# Side-chain replacements in a minibinder against a YlbF family regulator

The target is a bacterial YlbF family regulator, possibly a single domain of it, and the binder is a 73-residue minibinder.

Target sequence: MDTRVEAQKLAKEVFVKLLECGTEIDEYYRKYRELRLLEDKSPSFQTALINVEHAFFMVVQSMNILKEQLKLLEVAAKKQEIE

Starting binder: SKKPLTIAGEWLARALADAAATGLSAEDIIRIIAQRTGKSERTVRRRFAPLEPRLGRITAREFFDLLRELIND

Predicted structure:
């Protein structure tokens, strides 16, 4: 079994799963942002909402890093096959 | 008025363009868009059909506009 071919297949599979996760993150982030429109929020509740929004942003940044690394892994595996 | 995509929705549009450029099938792309938008795969396929002949060249902007249109529809 060629472990480089298995790595390419896994990278593609993970990329598809990452897209599926992205749909859920986008959907729930939109729903979460609606909570910011609520009236009469306590200061501690408002602070917690802001912190959750920052965490969503960090999740999206991490997803982007993973996506880029999967692309580079696939390119590197293809170069090995040529050589 | 149309609601803008979140930063995660913008990421998804760019990621779909990358996936299409690297060979992800139209069927997988349609399924993912249907999952995000809540539309049936049949509805998404109909709206996606004009783009399908140039699948690997569909831009992130085109995916962005498609997602926004379907979400706001």
């Amino acid at each position: 079994m060629d472990t480089r071919v298995e790595a390419q297949k896994l990278a593609k599979e993970v990329f598809v799963k990452l897209l599926e996760c992205g749909t859920e993150i986008d959907e729930y982030y939109r729903k979460y942002r609606e909570l910011r429109l609520l009236e009469d929020k306590s200061p501690s509740f408002q602070t917690a909402l802001i912190n959750v929004e920052h965490a969503f942003f960090m999740v999206v940044q991490s997803m982007n890093i993973l996506k880029e690394q999967l692309k580079l892994l696939e390119v590197a595996a293809k170069k090995q096959e040529i050589e | 008025s149309k609601k803008p995509l979140t930063i995660a929705g913008e990421w998804l549009a760019r990621a779909l363009a990358d996936a299409a450029a690297t060979g992800l099938s139209a069927e997988d792309i349609i399924r993912i868009i249907a999952q995000r938008t809540g539309k049936s795969e049949r509805t998404v396929r109909r709206r996606f059909a004009p783009l399908e002949p140039r699948l690997g060249r569909i831009t992130a902007r085109e995916f962005f506009d498609l997602l926004r249109e379907l979400i706001n529809d």

The site lies on the target's helices, where nonpolar and aromatic residues such as F15, L19, Y29, F57, V60 and M63 sit among charged ones such as E20, D26, K67 and K71. All structures and binding effects here are predicted by a model, and none is an experimental finding.

Each trial makes two replacements in the parent, the best binder so far, so their separate effects can only be inferred.

## Trial 1: W11→F and R36→S

In helix 1, W11 packs against target L18, V60 and M63 and hydrogen-bonds to N64. In helix 2, R36 forms a salt bridge with target D26. What do smaller side chains do?

Prediction: They are expected to hurt, and the variant has no reliable pose. Phenylalanine lacks tryptophan's hydrogen-bond donor and serine cannot form a salt bridge, so either may contribute.

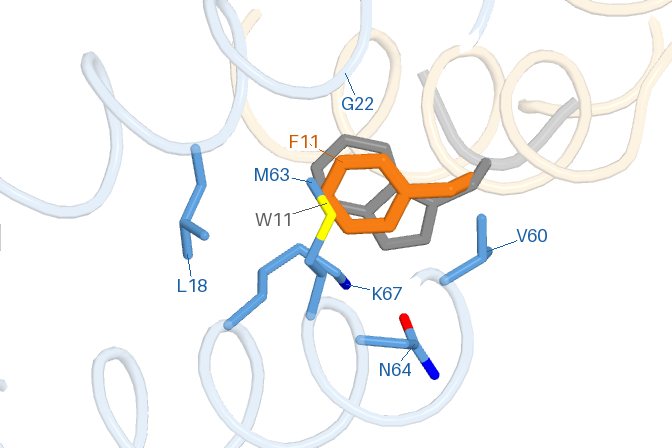
W11→F beside target L18, V60, M63 and N64, with the old side chain gray, the new one orange and target residues blue. Dashes in these pictures mark polar contacts in a single prediction; the text follows the consensus of the predictions, so the two can differ.

## Trial 2: A19→W and L24→Q

A19 in helix 1 rests on target F15, while loop residue L24 grazes target K12, V16 and L19. How do a large ring and an amide compare?

Prediction: The pair is expected to hurt. The binder cannot be placed confidently, perhaps because tryptophan crowds target F15 or glutamine suits the nonpolar patch poorly.

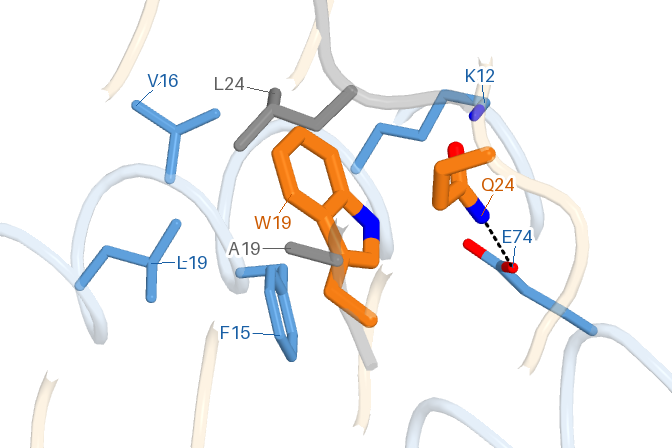
A19→W and L24→Q near target K12, F15, V16 and L19.

## Trial 3: W11→F and Q35→R

W11 contacts target V60, M63 and N64. Q35 in helix 2 hydrogen-bonds to target T23 and the backbone of E20. What happens with phenylalanine and arginine?

Prediction: Binding is expected to suffer, with no dependable pose. Both variants carrying W11→F fall behind, which suggests that the tryptophan matters without proving it.

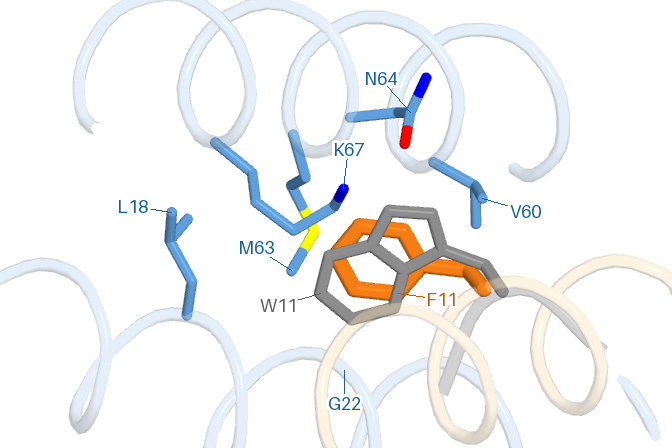
W11→F among target V60, M63, N64 and K67.

## Trial 4: A8→F and R36→F

A8 in helix 1 touches target I25 and D26. R36 pairs with target D26 but lies near the target's like-charged R30. What do two phenyl rings change?

Prediction: They are expected to help greatly, and both pass into the new parent. F8 keeps alanine's contacts and adds target Y29, F56, V59, V60 and M63, while F36 lies against target T23 and D26.

Filling this hydrophobic pocket, and perhaps easing charge repulsion, appears to outweigh the lost salt bridge. Two hydrogen bonds also disappear, from binder G9 to target D26 and from binder W11 to target N64.

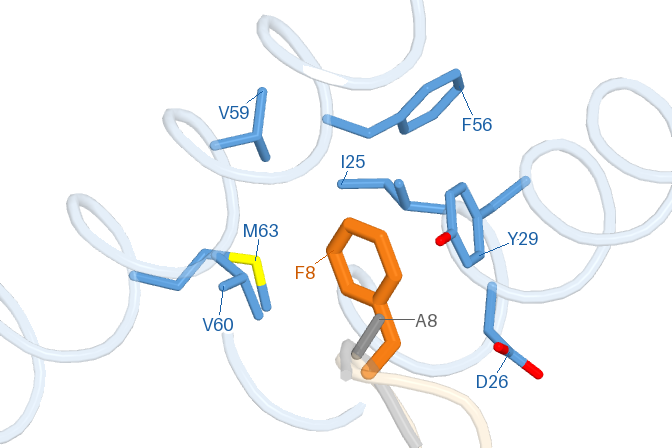
A8→F with target I25, Y29, F56, V59, V60 and M63.

## Trial 5: I7→L and L12→H

In helix 1, I7 meets target Y29, F57 and V60, and L12 meets target L19. How do an isomer and a polar ring fare?

Prediction: They are expected to hurt badly. L7 keeps the same partners and H12 adds hydrogen bonds to target T23 and the L19 backbone, but binder F8 loses target V59 and M63. The new bonds may not repay burying histidine and disturbing the pocket.

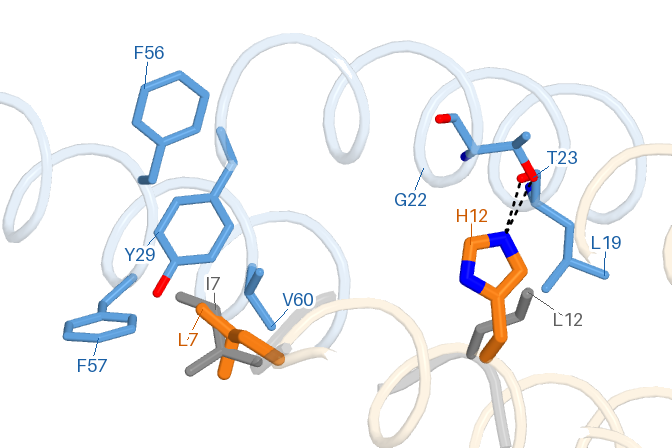
I7→L and L12→H beside target L19, T23, Y29, F57 and V60.

## Trial 6: A19→F and R31→K

A19 touches target F15, and R31 in helix 2 forms a salt bridge with target E20. What follows from a ring and a shorter cation?

Prediction: A large loss is expected. F19 reaches target F15, L19 and K67, but K31 holds no lasting contact. The missing salt bridge or the bulk at binder position 19 could be responsible.

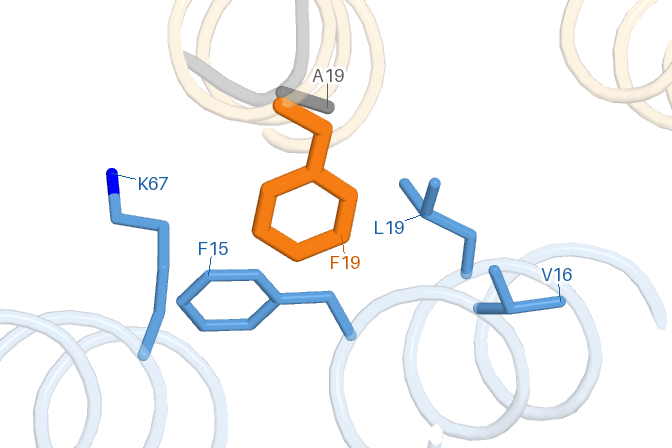
A19→F near target F15, V16, L19 and K67.

## Trial 7: I7→E and L16→M

I7 sits against target Y29, F57 and V60, while L16 in helix 1 only brushes target L19. What do glutamate and methionine bring?

Prediction: They are expected to hurt severely, leaving no trustworthy pose. Placing a charge against a hydrophobic patch is the likelier cause.

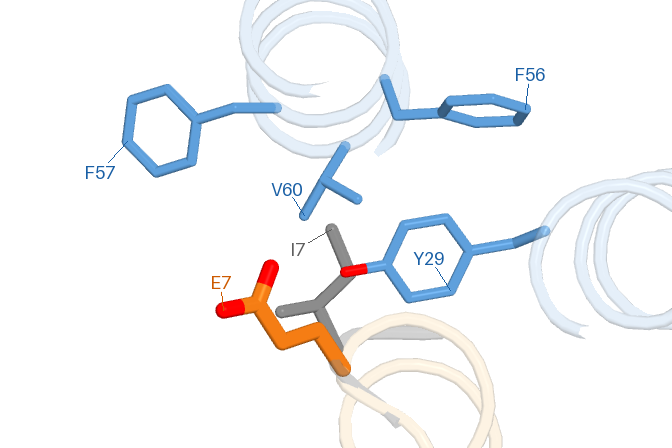
I7→E beside target Y29, F56, F57 and V60.

## Trial 8: I7→V and I32→W

I7 contacts target Y29, F57 and V60, and I32 in helix 2 contacts target L19 and E20. What if one shrinks and the other grows?

Prediction: This is expected to hurt greatly. V7 retains its partners and W32 adds target V16, but binder R31 loses its salt bridge to target E20. The large ring may disturb that pairing, and valine may pack less fully.

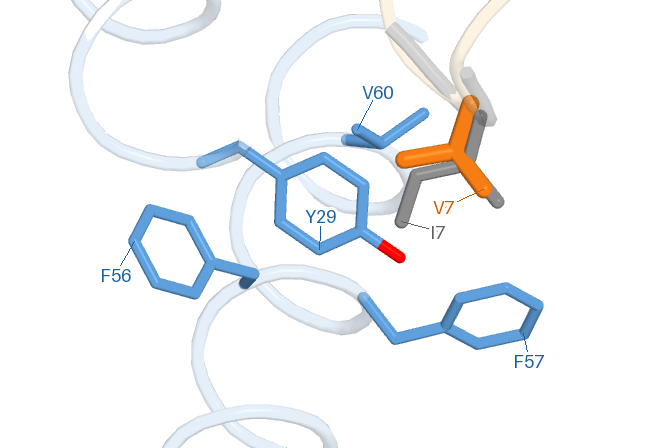
I7→V with target Y29, F56, F57 and V60.

## Trial 9: I32→Y and Q35→Y

I32 leans on target L19 and E20, while Q35 hydrogen-bonds to target T23 and the E20 backbone. How does helix 2 take two tyrosines?

Prediction: They are expected to hurt considerably. No convincing pose emerges, so crowding at this part of the interface is only a guess.

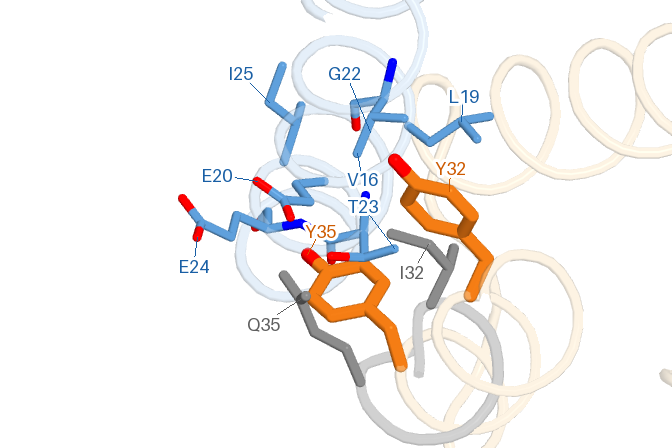
Q35→Y and I32→Y, laid onto the parent's pose, near target L19, E20 and T23.

## Trial 10: F8→W and W11→Y

F8 occupies the pocket around target Y29 and F56, and W11 covers target L18, L19, V60, M63 and N64. What is the effect of different aromatics?

Prediction: The exchange is expected to hurt sharply. W8 hydrogen-bonds to target T23 but loses I25, Y29, F56 and V59, and Y11 touches only target N64. Ring shape seems to matter more than aromatic character alone.

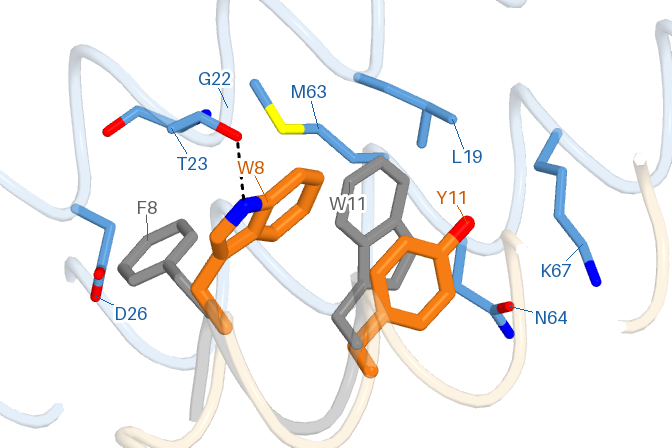
F8→W and W11→Y among target L19, T23, D26, M63 and N64.

## Trial 11: F8→I and L24→V

F8 reaches as far as target F56, V59 and M63, while L24 skims target V16 and L19. How do β-branched residues compare?

Prediction: Little change is expected, and the parent stays. I8 keeps target I25, D26, Y29 and V60, while binder V24 and D28 settle against target V16. Either isoleucine fills enough of the pocket or the added packing compensates.

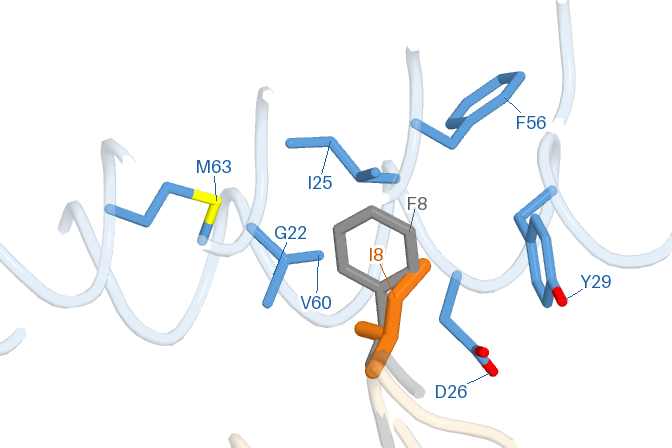
F8→I beside target I25, D26, Y29 and V60.

## Trial 12: W11→Y and G23→E

W11 spans target L18, L19, V60 and M63, and loop residue G23 lies just within reach of target K12. What do tyrosine and glutamate do?

Prediction: They are expected to hurt greatly, and the pose is uncertain. Tyrosine probably covers less nonpolar surface, as in trial 10, and the loop may need glycine's flexibility.

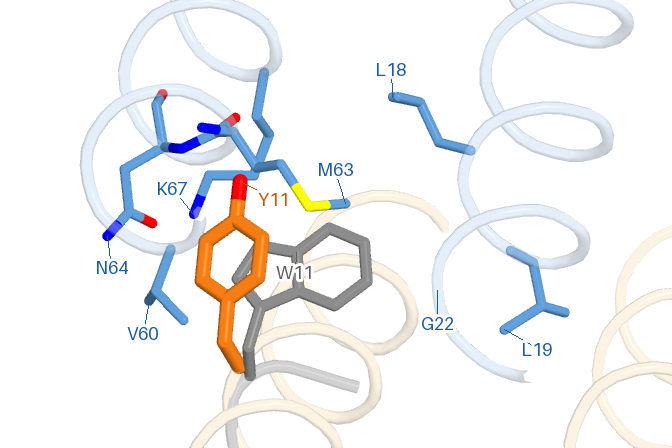
W11→Y with target L18, L19, V60, M63 and N64.

## Trial 13: R14→S and T22→L

In helix 1, R14 has no stable target contact, and T22 grazes target K12, F15 and E74. What happens with serine and leucine?

Prediction: The pair is expected to help, and this variant becomes the parent. S14 hydrogen-bonds to target K67, L22 packs against target F15, K71 and E74, and binder L24 now rests on target K12 and V16. Leucine plausibly extends the nonpolar face, while removing arginine may suit the target's nearby lysines.

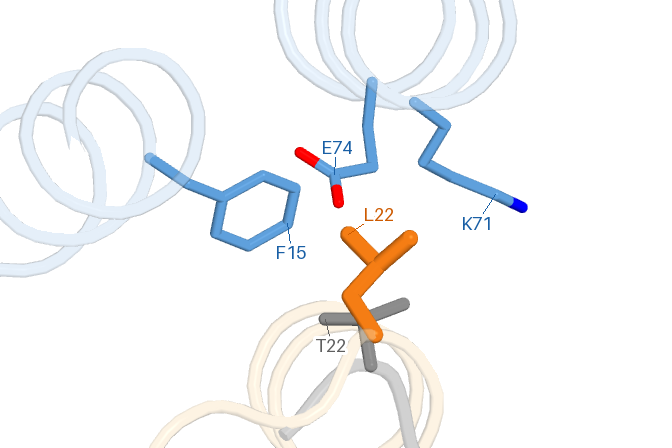
T22→L near target F15, K71 and E74.

## Trial 14: I7→L and D18→Y

I7 touches target Y29, F57 and V60. D18 in helix 1 forms salt bridges with target K67 and K71, close to the like-charged E68. How do leucine and tyrosine fare?

Prediction: They are expected to hurt badly, with no reliable placement. Tyrosine cannot keep the salt bridges, though I7→L, also present in trial 5, may share the blame.

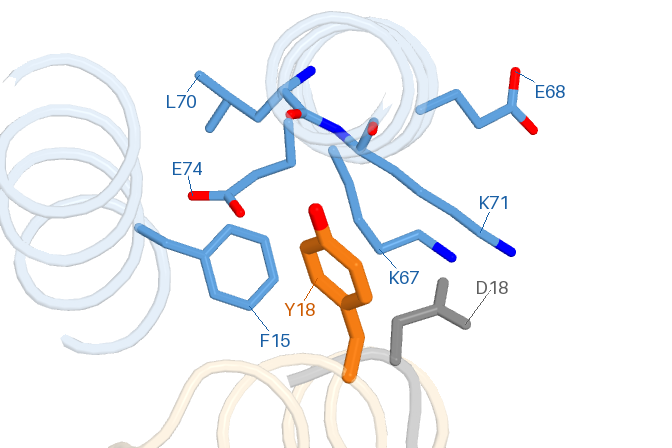
D18→Y beside target K67, E68 and K71.

## Trial 15: G9→K and L24→D

G9 in helix 1 lightly contacts target D26, and L24 lies on target K12 and V16. What do two added charges change?

Prediction: Binding is expected to fall steeply, and no pose is well supported. Although each has an opposite charge nearby, lysine may lack room, and aspartate is a poor partner for target V16.

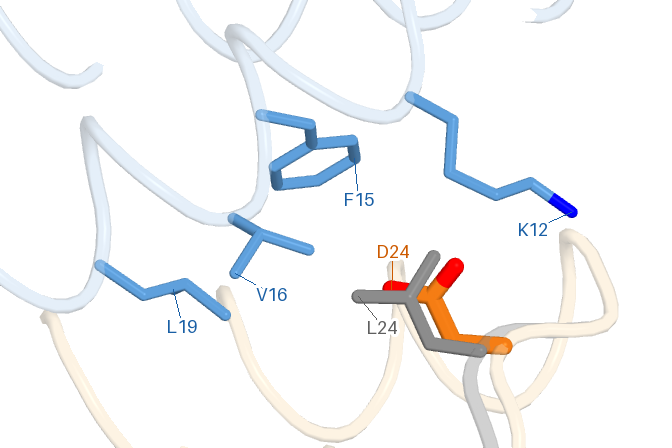
L24→D near target K12, F15, V16 and L19.

## Trial 16: F8→V and L12→K

F8 sits in the pocket around target Y29 and V60, and L12 touches target L19. What follows from valine and lysine?

Prediction: They are expected to hurt severely, and the binder's position is unresolved. Valine may underfill the pocket, while lysine would bring charge against a nonpolar residue.

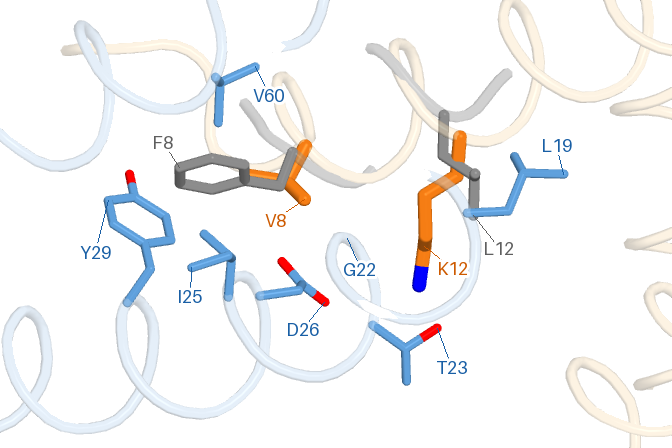
F8→V and L12→K with target L19, I25, Y29 and V60.

## The best design and what the target wants

The best design is that of trial 13. It carries A8→F, R14→S, T22→L and R36→F, has a confidently modelled interface, and is predicted to be far better than the start.

Final binder: SKKPLTIFGEWLASALADAAALGLSAEDIIRIIAQFTGKSERTVRRRFAPLEPRLGRITAREFFDLLRELIND

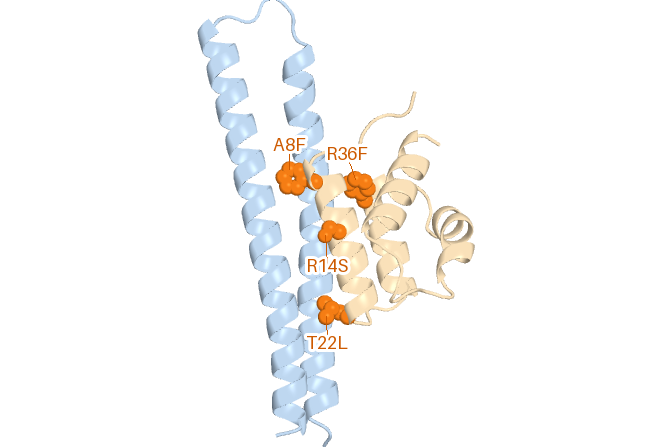
The final complex, with the target pale blue, the binder pale orange and side chains that differ from the start as orange spheres.

The predictions favor a hydrophobic face on binder helix 1. I7 lies against target Y29 and F57, F8 fills the neighboring pocket, W11 covers target L18 and M63, and L12 meets target L19. Isoleucine at binder position 8 does about as well when paired with valine at 24.

Around this core, they favor nonpolar side chains at binder positions 22, 24 and 36, along with polar links from binder S14 and D18 to the target's lysines and from binder R31 to target E20.

With the caution that every replacement is tested in a pair, they disfavor polar or charged residues at binder positions 7, 12 and 24, large rings at 19 and 32, tryptophan at 8, and every tested substitute for I7 or W11. Added contacts are not expected to help when they cost core packing or the remaining salt bridges.